Editing a minibinder against a Paenibacillus acetyltransferase

The target was a GNAT superfamily N-acetyltransferase from Paenibacillus.

Target sequence: MTVIIRTTQPEDLIPLTALMHEYVVGFYNNLWPGDEAIHLLINNLLNHQIGVQFVAEQDNQLIGFSTLYFTYSTMKAERVAIMNDLFVVEAFRDSEVETKLFEQCQQYTREYGCPYMSWITAETNVRAQQLFERLGATRGAWVNYSIT

Starting binder sequence: MEEAYDKLKNFMENIFDKYVENGDDLDELEKLIQEIFRKLLKEIEEKIEDSGDDPEKYDEYYKLYSKVQNLMFYFLARLRKAEKELEEEEEEN

Co-folded model of the target and the binder:
Amino acid sequence: MTVIIRTTQPEDLIPLTALMHEYVVGFYNNLWPGDEAIHLLINNLLNHQIGVQFVAEQDNQLIGFSTLYFTYSTMKAERVAIMNDLFVVEAFRDSEVETKLFEQCQQYTREYGCPYMSWITAETNVRAQQLFERLGATRGAWVNYSIT
Amino acid sequence: MEEAYDKLKNFMENIFDKYVENGDDLDELEKLIQEIFRKLLKEIEEKIEDSGDDPEKYDEYYKLYSKVQNLMFYFLARLRKAEKELEEEEEEN
């Protein structure tokens, strides 16, 4: 019923790793990087230096998470935040949990002194795009490229 | 462990189906699902912590944790669907 949004704690390692597995493998159908790599990432985010993770908790269960990474904008010469992950399990997607996680990321970005928060989403993910637009986000004009 | 997982799934299926068939309180069903799985996940978490330096037991229990957590989310998603169907029936009246 009541959802709590908070930063991660060391005690979240096991349930958060399992939740991230649902995100990476279940939702995106990607290869799992391995528990050891994911645990290292979670632990590296606990000190809030390179980024921060938030969890959504209801009845002592983690039902969603988000990840901010911090970097710089050369054009602003300032730190900015990238919302790399925003995930809520299916049972809770028709609730306000996703909005609460997003707003916590936005608030943290503002309090950290970043001029903006940026992220990408799939062209086919219309539901997420509509949510972000209702929340006041501006669709960017840049194209993402990657090379392996 | 696979046999115990299948027994858990069948047990929960029976409880779920009876609540829906009887028109029982779905809020009570949600609390029951969360209570049962919270206790089980905590027990598995403790076994992971007690695995020490045995990577094979660690991996085994971690996979079990993920399967049980996914099973909980499966039943919660079914509950949301049942709630929507009940609301639609009430609107037809």

All structures and binding effects described here were computed, not measured.

The first variant, Q34K with L40A, came out ahead in the prediction and became the baseline. On the binder's second helix, Q34 had rested against target D59; lysine kept that contact and added a salt bridge. Position 40 had no lasting target contact before or after. The charge pairing plausibly helped, but the binder also shifted, easing a repulsion between its own D59 and target D35.

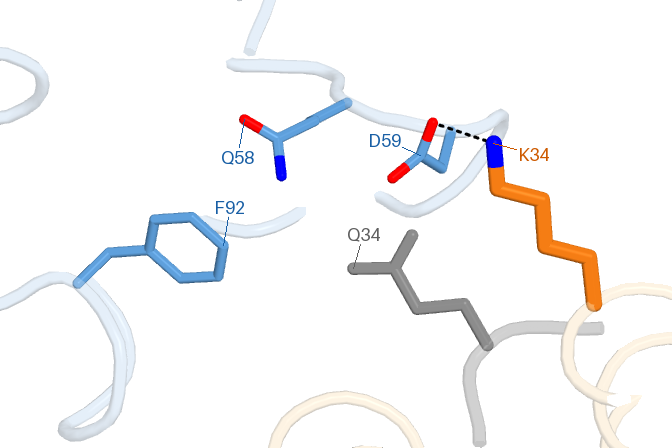
Q34K near target Q58, D59 and F92, with the old side chain gray, the new one orange and target residues blue. Each close-up shows one of several predicted models, with close polar atoms joined by dashes; only those that persist from model to model count as bonds in the text.

D24G with D59F gave a predicted loss. Binder D24 lay in a loop off the interface, while binder D59, on the third helix, had hydrogen-bonded to target H21. Phenylalanine cannot make that bond, but the variant could not be placed reliably on the target, leaving the cause uncertain.

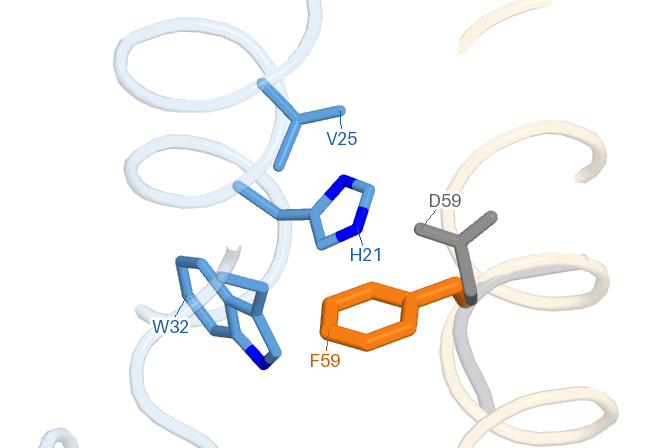
D59F overlaid on the baseline pose, near target H21, V25 and W32.

The variant carrying S66K and F73L was predicted to bind more weakly. In the baseline's third helix, S66 hydrogen-bonded to target E22, and F73 lay against target Q61, I63, A91 and F92. Either edit could have disturbed the fit, but no dependable pose emerged to show how.

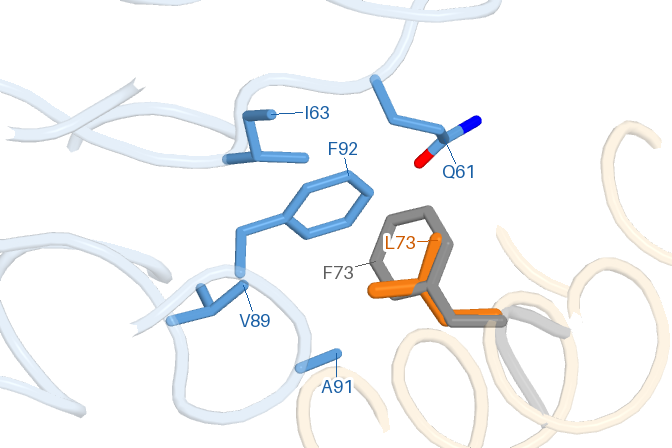
F73L overlaid on the baseline pose, near target Q61, I63, A91 and F92.

With D53N and Y58T, the modelled interface improved, and both edits were kept. Loop position 53 stayed free of the target. On the third helix, Y58 had leaned on target W32 and D35, whereas threonine only grazed D35, and binder Y65 gained contact with target P15. A smaller side chain may have let the helix settle better, though neither edit was tested alone.

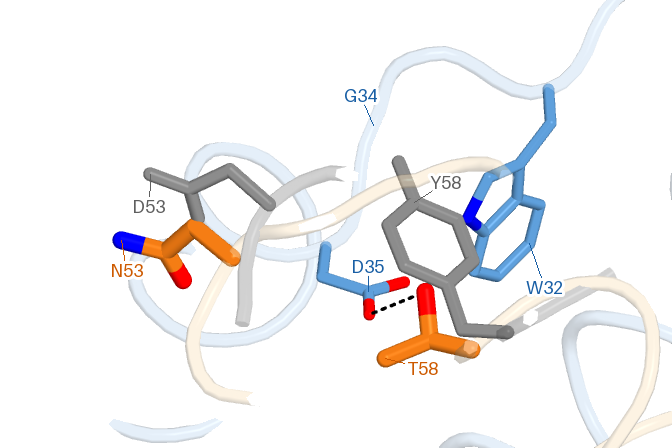
Y58T and D53N, with target W32, G34 and D35.

L41A with E45G came out behind in the prediction. Position 41 only brushed target Q61 either way, but E45 had packed against target I14, which glycine scarcely reached. Uncovering that hydrophobic side chain may have been costly, and glycine may also have destabilized the second helix.

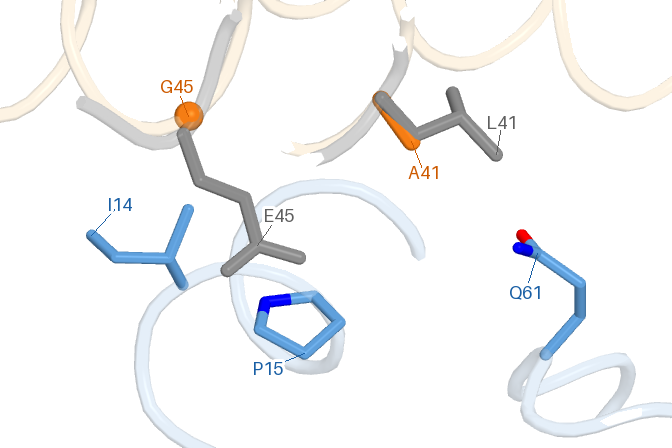
E45G and L41A, with target I14, P15 and Q61.

Pairing Q69S with F73L produced a predicted loss. On the third helix, Q69 had hydrogen-bonded to target Q61 and the backbone of target L62; the shorter serine kept only the Q61 bond. Leucine held target I63 and F92 but gave up Q61 and A91. Elsewhere, binder Y62 lost a hydrogen bond to target D35. These losses may have outweighed a new salt bridge between binder R80 and target D59.

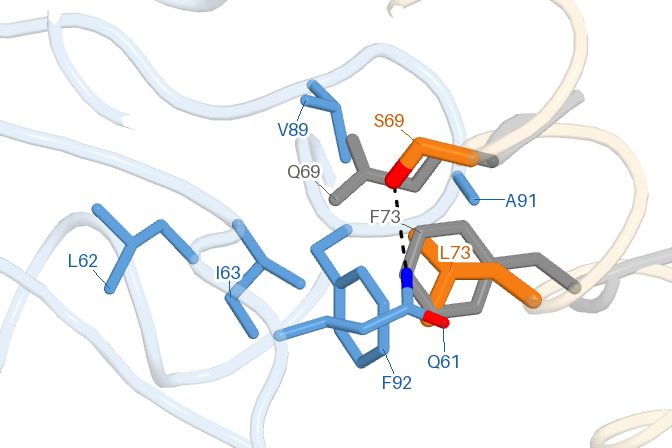
F73L and Q69S, with target Q61, L62, I63, A91 and F92.

Y62N with M72L left the prediction about level, so the baseline stayed. Binder Y62 had spanned target T17, A18, H21 and D35. Asparagine covered less surface but preserved the A18 and H21 contacts and the hydrogen bond to D35, which perhaps sufficed. Leucine at 72 met target Q61 just as methionine had.

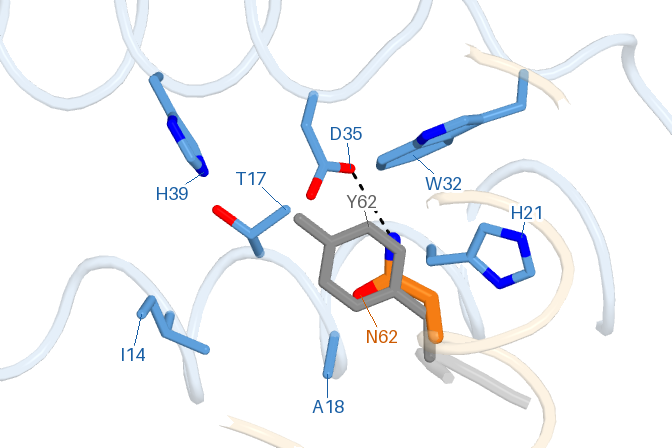
Y62N, with target T17, A18, H21 and D35.

Under N70A and F73E, the modelled interface deteriorated sharply. Position 70 had no persistent target contact in either form. Glutamate at 73 retained only target F92 from the patch that phenylalanine had covered. Placing a charge on this largely nonpolar surface was the likely problem, although the edit was not isolated.

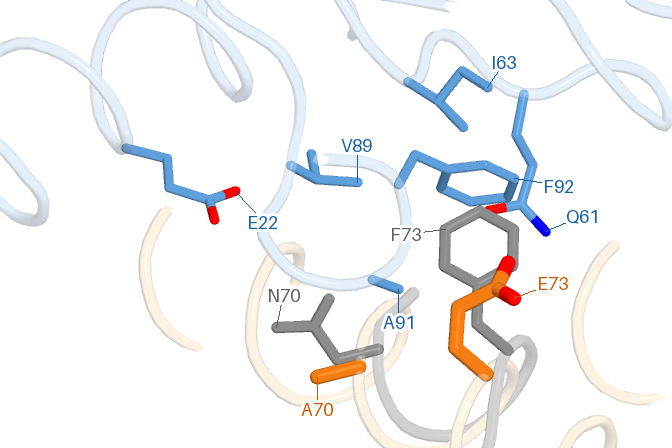
F73E and N70A, with target E22, Q61, I63, A91 and F92.

The variant combining E49I, D59F and F73L was predicted to bind more tightly and became the baseline. Isoleucine at 49 gave target I14 a hydrophobic partner in place of a charged one. Phenylalanine at 59 traded the hydrogen bond to target H21 for packing across H21, V25 and W32, a surface suited to an aromatic ring. Leucine at 73 kept target I63, A91 and F92. D59F and F73L had both appeared in losing variants, so either their effects depended on context or their companion edits decided the outcomes.

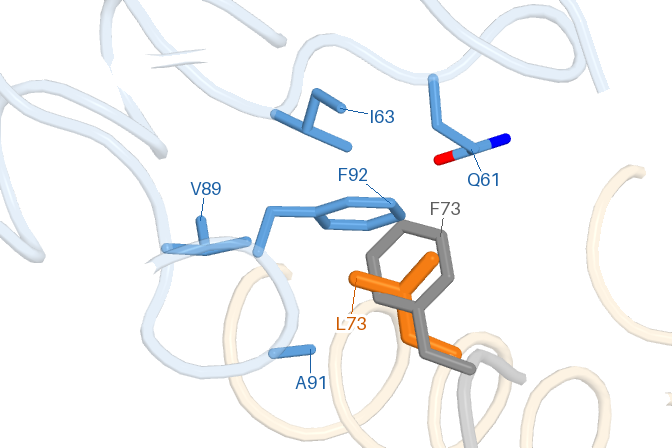
F73L, with target Q61, I63, V89, A91 and F92.

E45N with R80E brought a large predicted loss. Binder E45 had touched target I14, and binder R80, on the third helix, had touched target M1. The variant had no trustworthy pose, so its contacts offered no explanation. One possibility is that glutamate at 80 was repelled by nearby target D59.

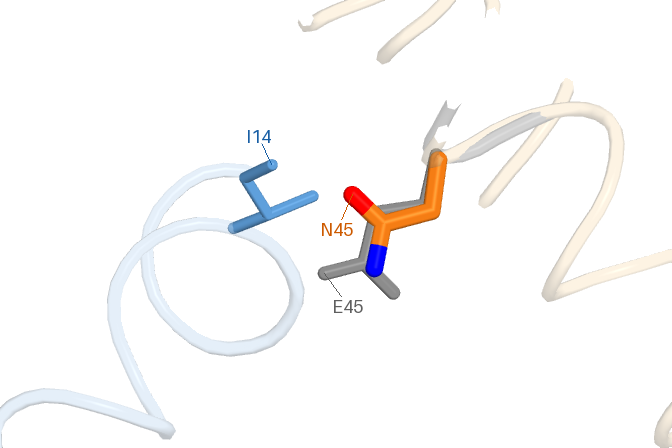
E45N beside target I14.

P55E with Q69S yielded a predicted gain, and both were carried forward. Near the start of the third helix, P55 had made no regular target contact. Glutamate reached target G34 and D35 and hydrogen-bonded to the D35 backbone, despite the like charges. Serine at 69 again kept the bond to target Q61 and lost the one to L62. The new backbone bond may have driven the gain, though binder L76 also picked up contact with target D59.

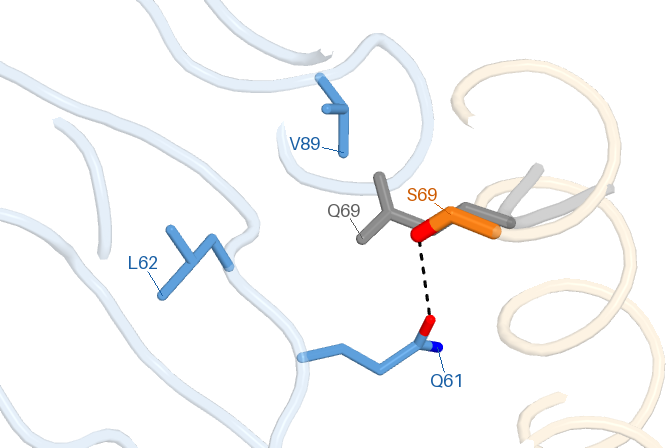
Q69S, with target Q61, L62 and V89.

N10A and N53G made no appreciable difference to predicted binding and were not kept. Position 10, on the first helix, and position 53, in a loop, engaged the target neither before nor after, consistent with the unchanged result.

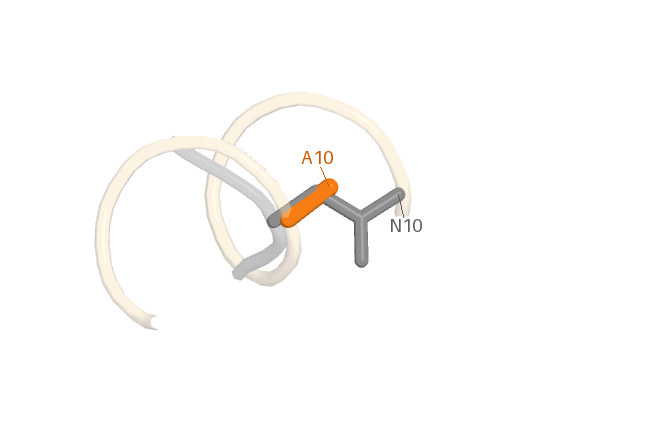
N10A, with no target residue close enough to draw.

The variant with Y74A and R80Y came out about even in the prediction, and the baseline stood. Position 74 remained outside the interface. Tyrosine at 80 maintained contact with target M1 and added a hydrogen bond to target D59, while binder R38 reached target D59 and N60. The contacts did not explain why these additions brought no advantage.

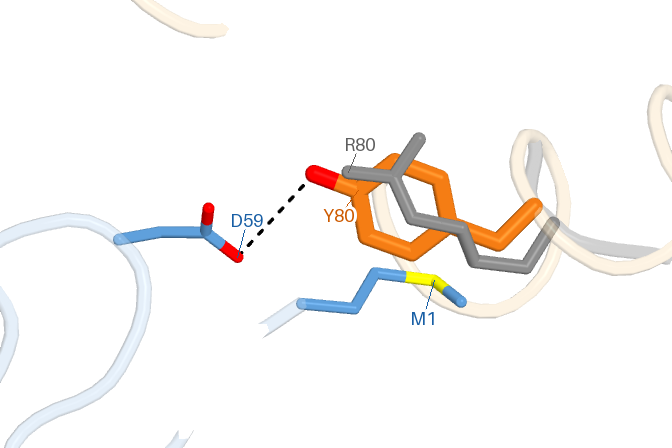
R80Y, with target M1 and D59.

L41E with E55K was predicted to bind more weakly. Glutamate at 41 gained a hydrogen bond to target Q61, but lysine at 55 let go of target G34 and D35. Lysine might seem the better neighbor for an aspartate, yet its side chain cannot accept a hydrogen bond from the backbone. That bond may have mattered more than charge matching.

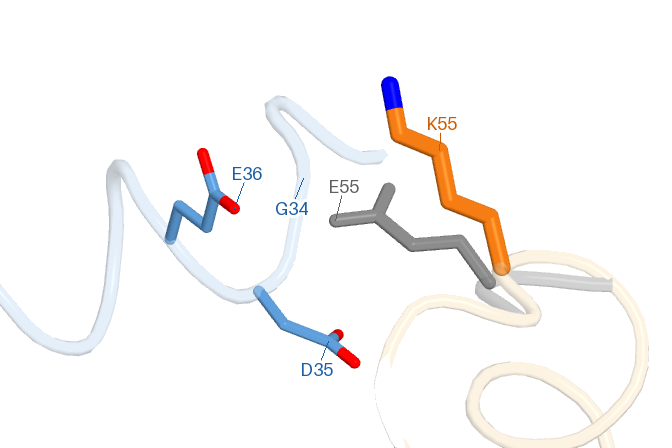
E55K, with target G34, D35 and E36.

F59Q with Y62N came out far behind in the prediction. Glutamine at 59 hydrogen-bonded to target H21 and still touched W32, but lost V25. Asparagine at 62 gave up target I14, T17 and a hydrogen bond to H39, while gaining one to D35. Binder E55 also lost its backbone bond. Since Y62N had been tolerated in an earlier variant, removing both neighboring rings may have stripped away too much packing.

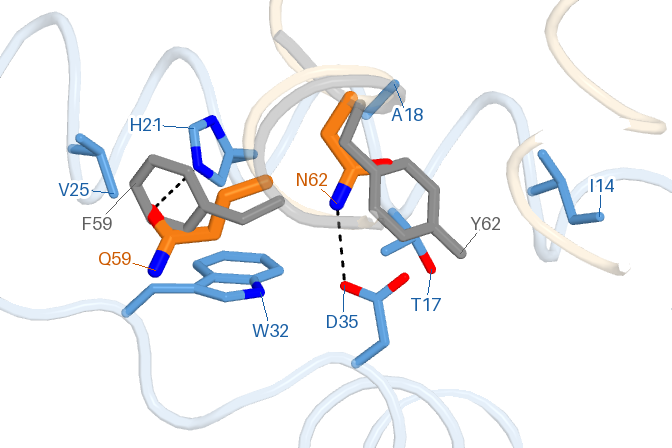
Y62N and F59Q, with target I14, T17, A18, H21, V25, W32 and D35.

The best design overall carried Q34K, L40A, E49I, D53N, P55E, Y58T, D59F, Q69S and F73L. It came out far ahead of the starting binder in the prediction, with a confidently modelled interface.

Final binder sequence: MEEAYDKLKNFMENIFDKYVENGDDLDELEKLIKEIFRKALKEIEEKIIDSGNDEEKTFEYYKLYSKVSNLMLYFLARLRKAEKELEEEEEEN

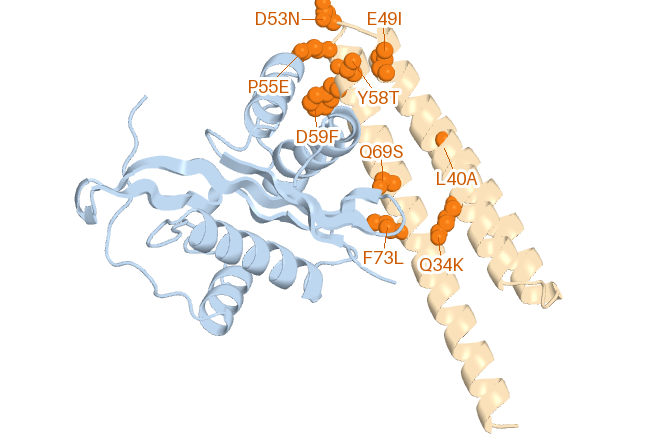
The final complex, with the target pale blue, the binder pale orange and side chains that differ from the start as orange spheres.

Against this target, the predictions favored an interface carried mainly by the binder's third helix. Aromatic side chains at 59 and 62 covered the target surface around A18, H21, V25 and W32, with binder Y65 alongside on target P15. Position 73 suited a hydrophobic residue, phenylalanine or leucine, against target I63 and F92. Around this packing, the favored combination placed glutamate at 55 on the backbone of target D35, a small threonine at 58, and a polar residue at 69 for target Q61. From the second helix, lysine at 34 paired with target D59, while E45 and I49 covered target I14.

The predictions disfavored variants with a charge at 73, lysine at 55 or 66, glycine or asparagine at 45, glutamate at 80, or polar replacements for both rings at 59 and 62. Because every edit arrived with others, each of these preferences remained an inference from combinations.